The target is an FHA domain-containing protein from Microbacterium.

Target sequence: MAEEPDDIDATRAAASVAPPAQRAAMYPEAPVIVVLTWDDGSRMAVYGRTLYGRNPSPEPGAVTVTVRDETLSLSKTHFEIGGDASGAWVLDRHSTNGTVLVRDGIRNPLTPGQATPLRAGDRLECGDRFASIGGGS

Starting minibinder: NMPYWEEVLKAVRAEINGRTLMILVMRDRDGKEFYNVHDIDTGKVLAKGLTEAEADAFLAKLEAEQ

In silico complex, binder last:
């Protein structure tokens, strides 16, 4: 009864031991290419070639990310972002409403299927959604 | 009203049994973290919406299939 601190410490230690759902943590972190900050404040880091849309179809070499689209203004696969050590790019996947790159206040509709380099401070407009581009940490 | 929101917190690249996987750590608008597992070689989503424990079990199972 007098060993309250040891019981608490043992309980704390047992509770503080993270179970190895950390199996993912044993693998290398992918470097961040860019960060998207969406119109609703959500942030999405880009770690490799990624397809964005209301319900993107899987493709070899790419990860899919669903973008919230309550107004149905996005194509199922709307645009993609990729990159490497030399920089990030964006490509419109022949979306119905198009993808617009806003840079320095100038609206540049993307040519479908053509990769365009991204820079920090860019904004992507896709349907009723938009996201700002930030650099990796 | 914003009923759904996902944020990618971090990603790891795992090579398991000759597969290249990307495991995304995600967070919804309620702050609940979950895991999505992608097979990059095929582009398929192998699992999504996993809890931390489910992701660990999923990876352990894949690792044991060597």

All structures and effects here come from a model's assessment of the predicted interface, not from measurement.

## Positions 8 and 63

Together, the binder mutations V8->F and E63->V give far lower predicted affinity. V8, on the first strand, lies against target Y47, while E63, on the helix, forms a salt bridge with target R23 and a hydrogen bond to Y27. The variant cannot be placed reliably, so contacts cannot tell us which mutation is responsible.

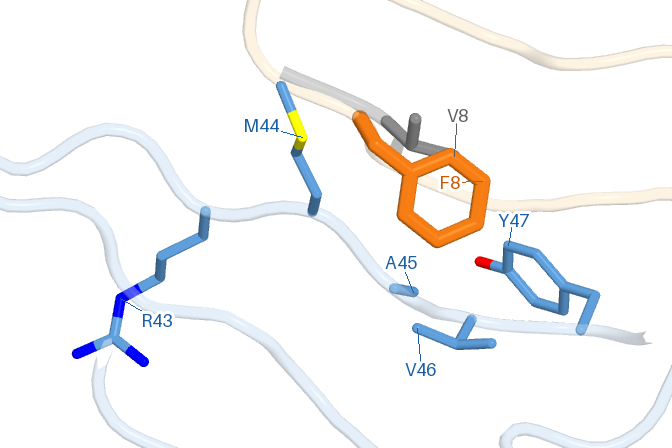
V8->F on the earlier pose near target R43 to Y47, with the old side chain gray, the new one orange and target residues blue. These views use one predicted model apiece and draw its polar contacts as dashes; the discussion ignores those that don't recur across predictions.

## Position 8

With V8->Q, predicted affinity is higher, and the mutation is kept. Glutamine preserves the contact with target Y47, reaches M44 and hydrogen-bonds to the A45 backbone. A flexible side chain with a polar tip seems to suit this target strand.

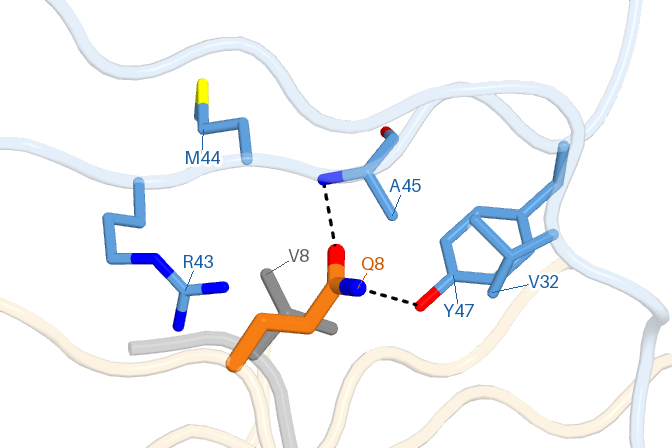
V8->Q on the new pose, beside target M44, A45 and Y47.

## Position 14

A14->W makes the design far less likely to bind, by the model. Alanine sits against target Y27, and with tryptophan no dependable pose emerges. There is probably too little room for an indole.

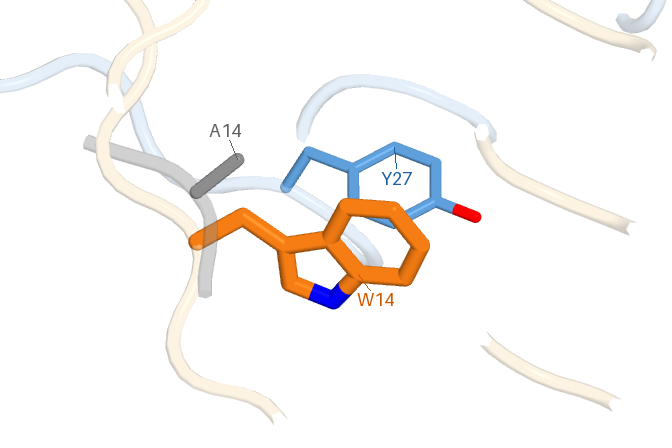
A14->W next to target Y27.

## Position 6

E6->Y raises predicted affinity and is carried forward. The loop glutamate only grazes target S42 and R43, whereas tyrosine rests on M44 and pairs its backbone with that of R43. The ring may hold the loop in position for that pairing. Elsewhere, binder Y35 gains a hydrogen bond to target Q22.

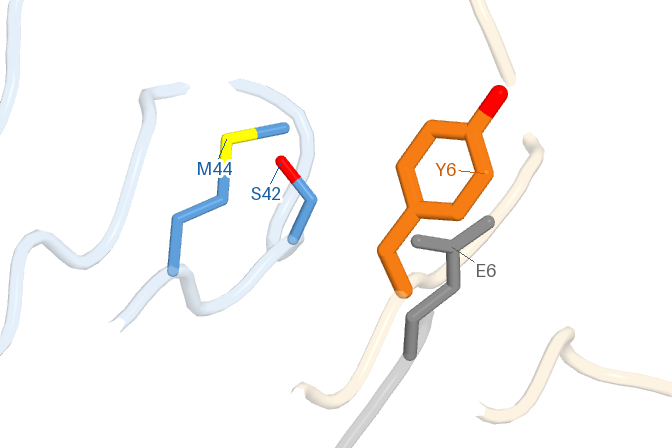
E6->Y with target S42 and M44.

## Positions 11 and 13

Combining A11->P and R13->P leaves predicted affinity far lower. P11 retains the backbone hydrogen bond to target A30, but P13 loses the one to P28, as might be expected of a residue with no amide hydrogen. The binder shifts, and its Y6 no longer pairs with target R43.

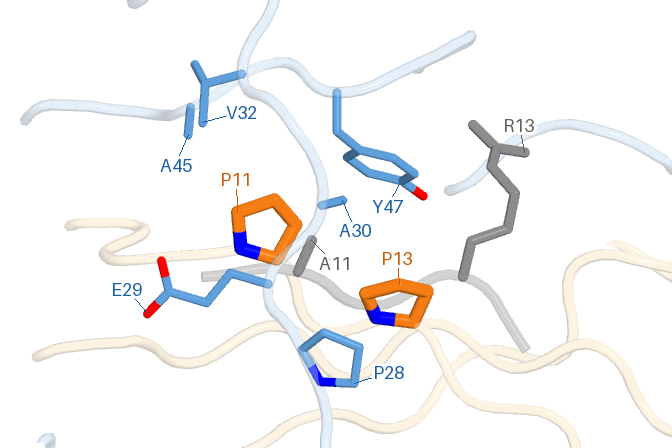
A11->P and R13->P near target P28, A30 and Y47.

## Position 59

The L59->W variant is less likely to bind, by the model. Tryptophan keeps the helix on target R23 and A24 and adds a hydrogen bond to Y27, but binder V12 loses target A24, P28 and E29. The larger side chain apparently gains its contacts at the first strand's expense.

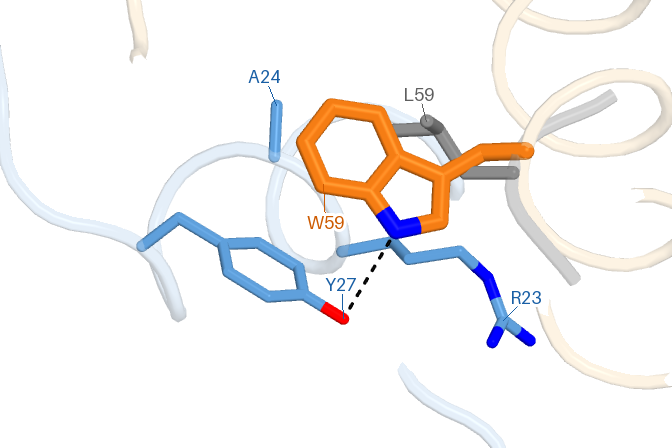
L59->W against target R23, A24 and Y27.

## Position 43

Predicted affinity drops with G43->S, on the binder's fourth strand. Glycine hardly reaches the target, while serine meets target P58 and E59 and hydrogen-bonds to the E59 and A62 backbones. Binder Y35 loses its packing with target Q22, but the contacts do not clearly explain the result.

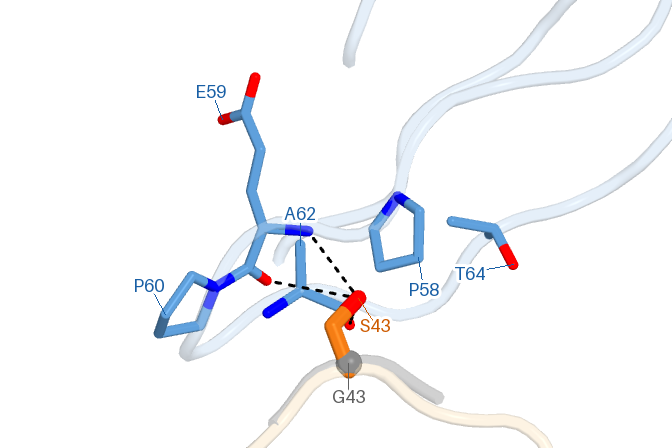
G43->S near target P58, E59 and A62.

## Position 22

M22->L gives higher predicted affinity and becomes part of the best design so far. On the second strand, methionine touches target A30 and Y47, and leucine only Y47; binder Y35 also lets go of target Q22. Since contacts are only lost, the benefit may come from leucine's shape or lower flexibility.

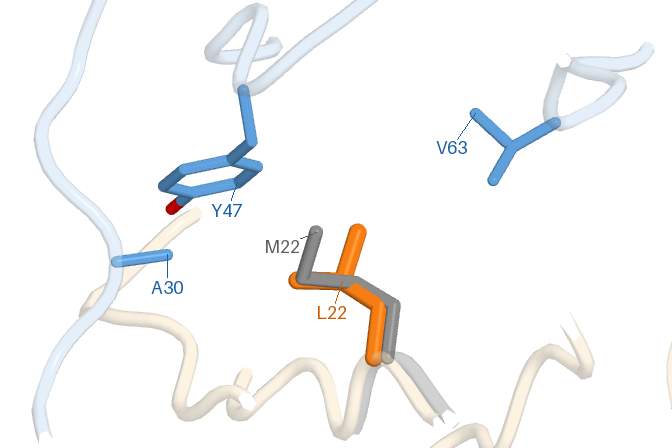
M22->L among target A30, Y47 and V63.

## Positions 12 and 13

With V12->A and R13->P, the model finds binding far less likely. Valine spans target A24, Y27, P28 and E29, of which alanine keeps only Y27. Proline again removes the backbone bond to target P28. Both P13 variants suggest that this bond matters, though neither isolates it.

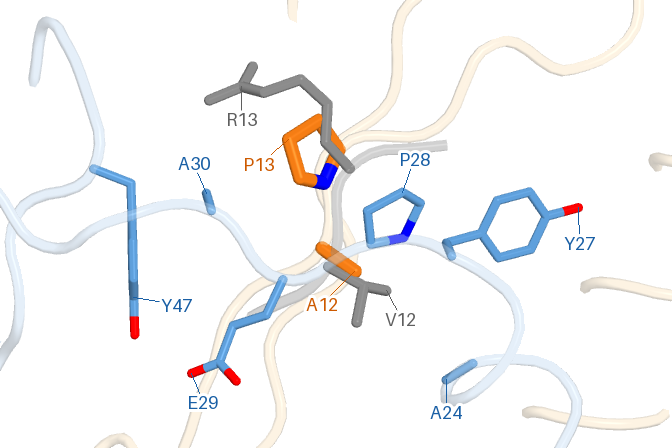
V12->A and R13->P beside target A24 and Y27 to A30.

## Positions 6 and 8

Y6->K paired with Q8->M lowers predicted affinity. Both positions still pair with the target R43 backbone and touch M44, but methionine cannot replace the hydrogen bond that Q8 now makes to target Y47. Binder W5 also loses target D40 and S42, bonding to G41 instead. Either mutation could carry the cost.

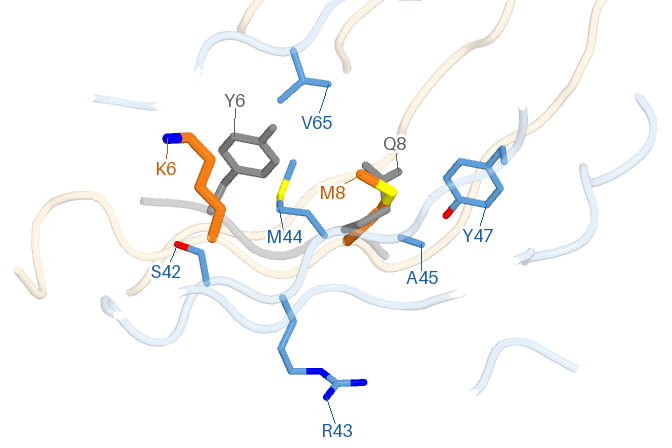
Y6->K and Q8->M along target R43, M44 and Y47.

## Positions 13 and 24

R13->F and L24->M together make the design more likely to bind, by the model, and both stay. Phenylalanine keeps the backbone bond to target P28 and adds nonpolar contact with A30. On the second strand, methionine only brushes target Y47, where leucine was packed. The ring is a plausible source of the gain, but the two effects cannot be separated.

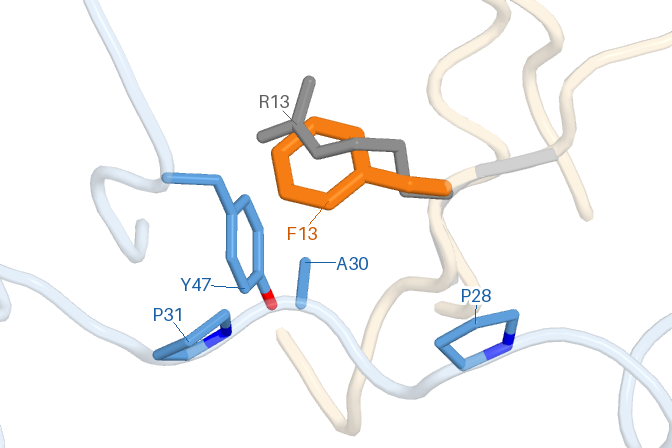
R13->F on the new pose, near target P28, A30 and P31.

## Position 11

Predicted affinity is far lower after A11->I. The backbone bond to target A30 survives, but isoleucine leans on A30 and A45 instead of Y47, and binder Q8 loses both its packing and its hydrogen bond with that tyrosine. The branched side chain likely crowds a site that fits alanine.

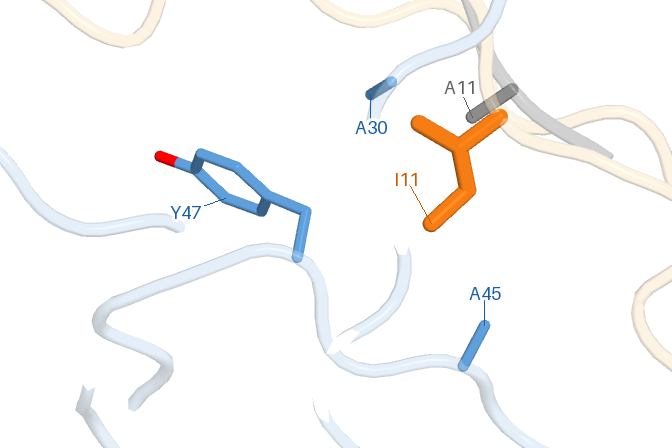
A11->I with target A30, A45 and Y47.

## Positions 13 and 52

F13->Y with E52->M leaves predicted affinity about the same, and neither is kept. Tyrosine retains the phenylalanine's contacts and adds a hydrogen bond to the target Y47 backbone, while methionine, on the helix, largely withdraws from target A21. The effects may be small, or they may cancel.

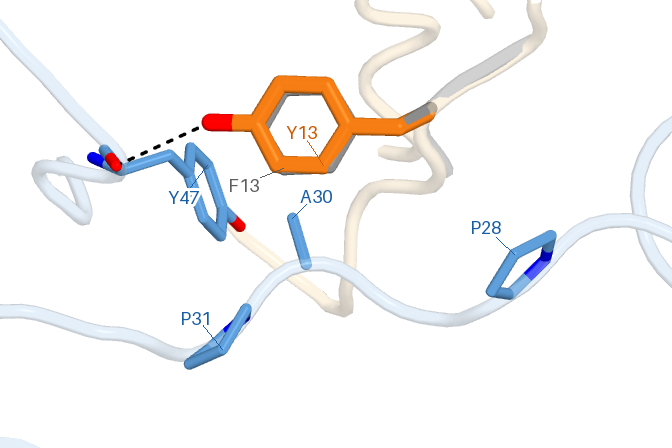
F13->Y beside target P28, A30 and Y47.

## Position 56

By the model, D56->F is less likely to bind. The helix aspartate lies against target R23, a good charge match, whereas phenylalanine finds no consistent partner. Binder I16 also loses target Y27, and binder E52 loses target A21.

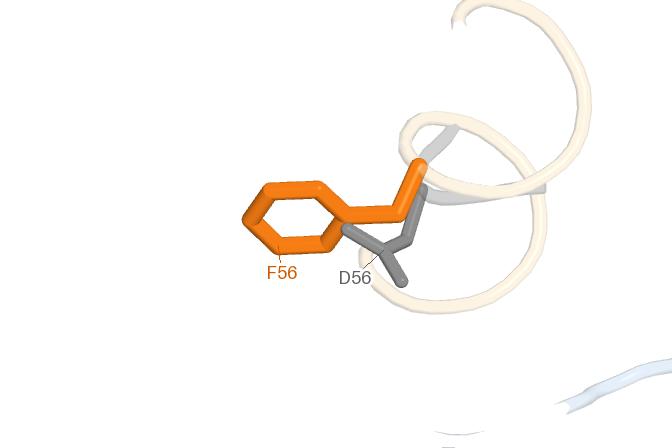
D56->F, with the old binder laid onto the new pose.

## Positions 12 and 41

The variant carrying V12->I and D41->V has lower predicted affinity. Isoleucine holds target A24 and Y27 but, despite its size, loses P28 and E29. Binder loop residue 41 only skims target P60 and G61 either way, so I suspect the fit at position 12, without being able to isolate it.

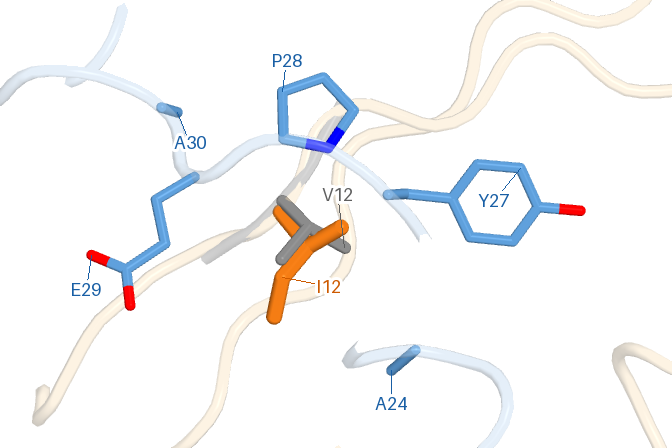
V12->I near target A24, Y27, P28 and E29.

## Positions 4 and 24

Introducing Y4->D and M24->V lowers predicted affinity. The loop tyrosine lies against target R68, which the shorter aspartate scarcely reaches despite its complementary charge. Valine restores packing with target Y47, but binder Q8 loses its own packing there. Either change could be responsible.

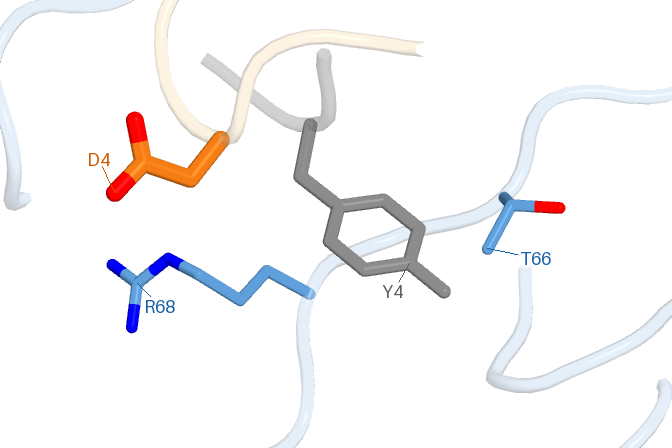
Y4->D with target T66 and R68.

## Position 8 again

Q8->V, a return to the starting residue, makes binding less likely in the model. Valine keeps the backbone pairing with target R43 and the packing with M44, A45 and Y47, but loses the hydrogen bond to Y47 and an additional one to R43. That points to polar contacts as glutamine's advantage.

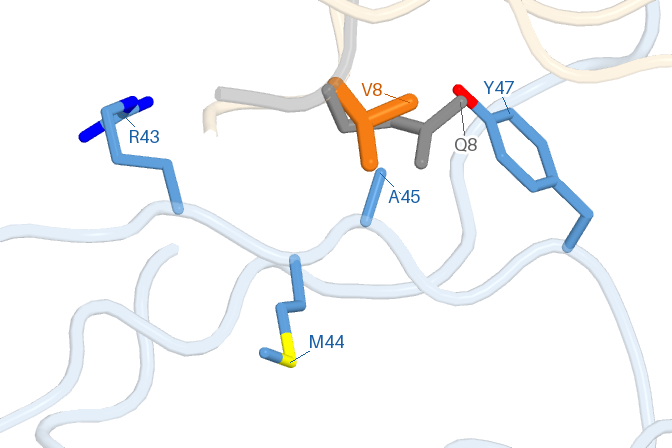
Q8->V beside target R43, M44, A45 and Y47.

## Position 56 again

With D56->Q, predicted affinity is lower. Glutamine stays on target R23 and adds a hydrogen bond to the P20 backbone, but binder L59 loses target R23 and binder I16 loses target Y27. Both replacements of D56 remove a negative charge beside the arginine, which may be their shared cost.

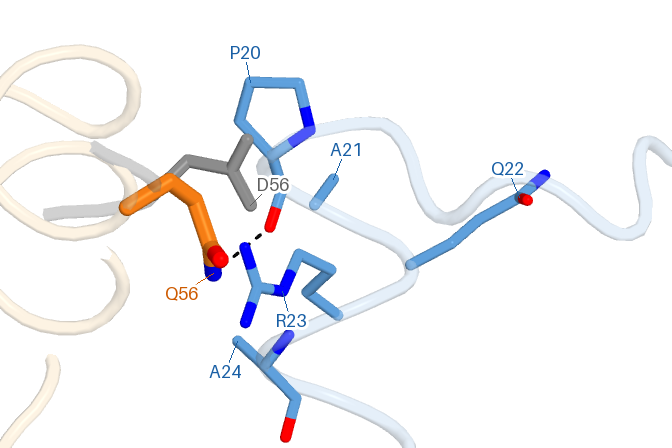
D56->Q near target P20 to A24.

## What the predictions favor

The best design overall carries E6->Y, V8->Q, R13->F, M22->L and L24->M, and its predicted affinity is far higher than the starting design's.

Final sequence: NMPYWYEQLKAVFAEINGRTLLIMVMRDRDGKEFYNVHDIDTGKVLAKGLTEAEADAFLAKLEAEQ

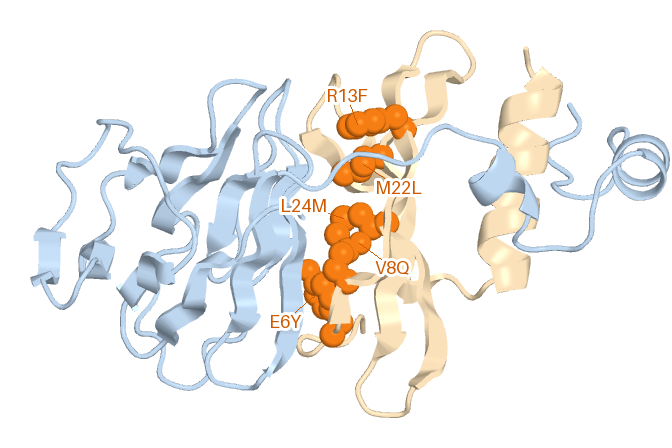
The final complex, with the target pale blue, the binder pale orange and the mutated side chains as orange spheres.

The predictions favor a binder whose first strand and preceding loop pair with the target backbone: positions 6 and 8 with target R43, 11 with target A30, and 13 with target P28. Along this stretch they prefer aromatic rings at 6 and probably 4 and 13, glutamine at 8, small alanines at 11 and 14, and probably valine at 12. Leucine at 22 adds support against target Y47. On the helix, the favored arrangement around target R23 is leucine at 59 between acidic residues at 56 and, less certainly, 63.

The changes to avoid are bulk at 11, 14 or 59, proline in the pairing strand, a nonpolar residue at 8, and loss of the charge at 56. An extra hydrogen bond is not enough by itself, as the model's preference for glycine over serine at binder position 43 shows.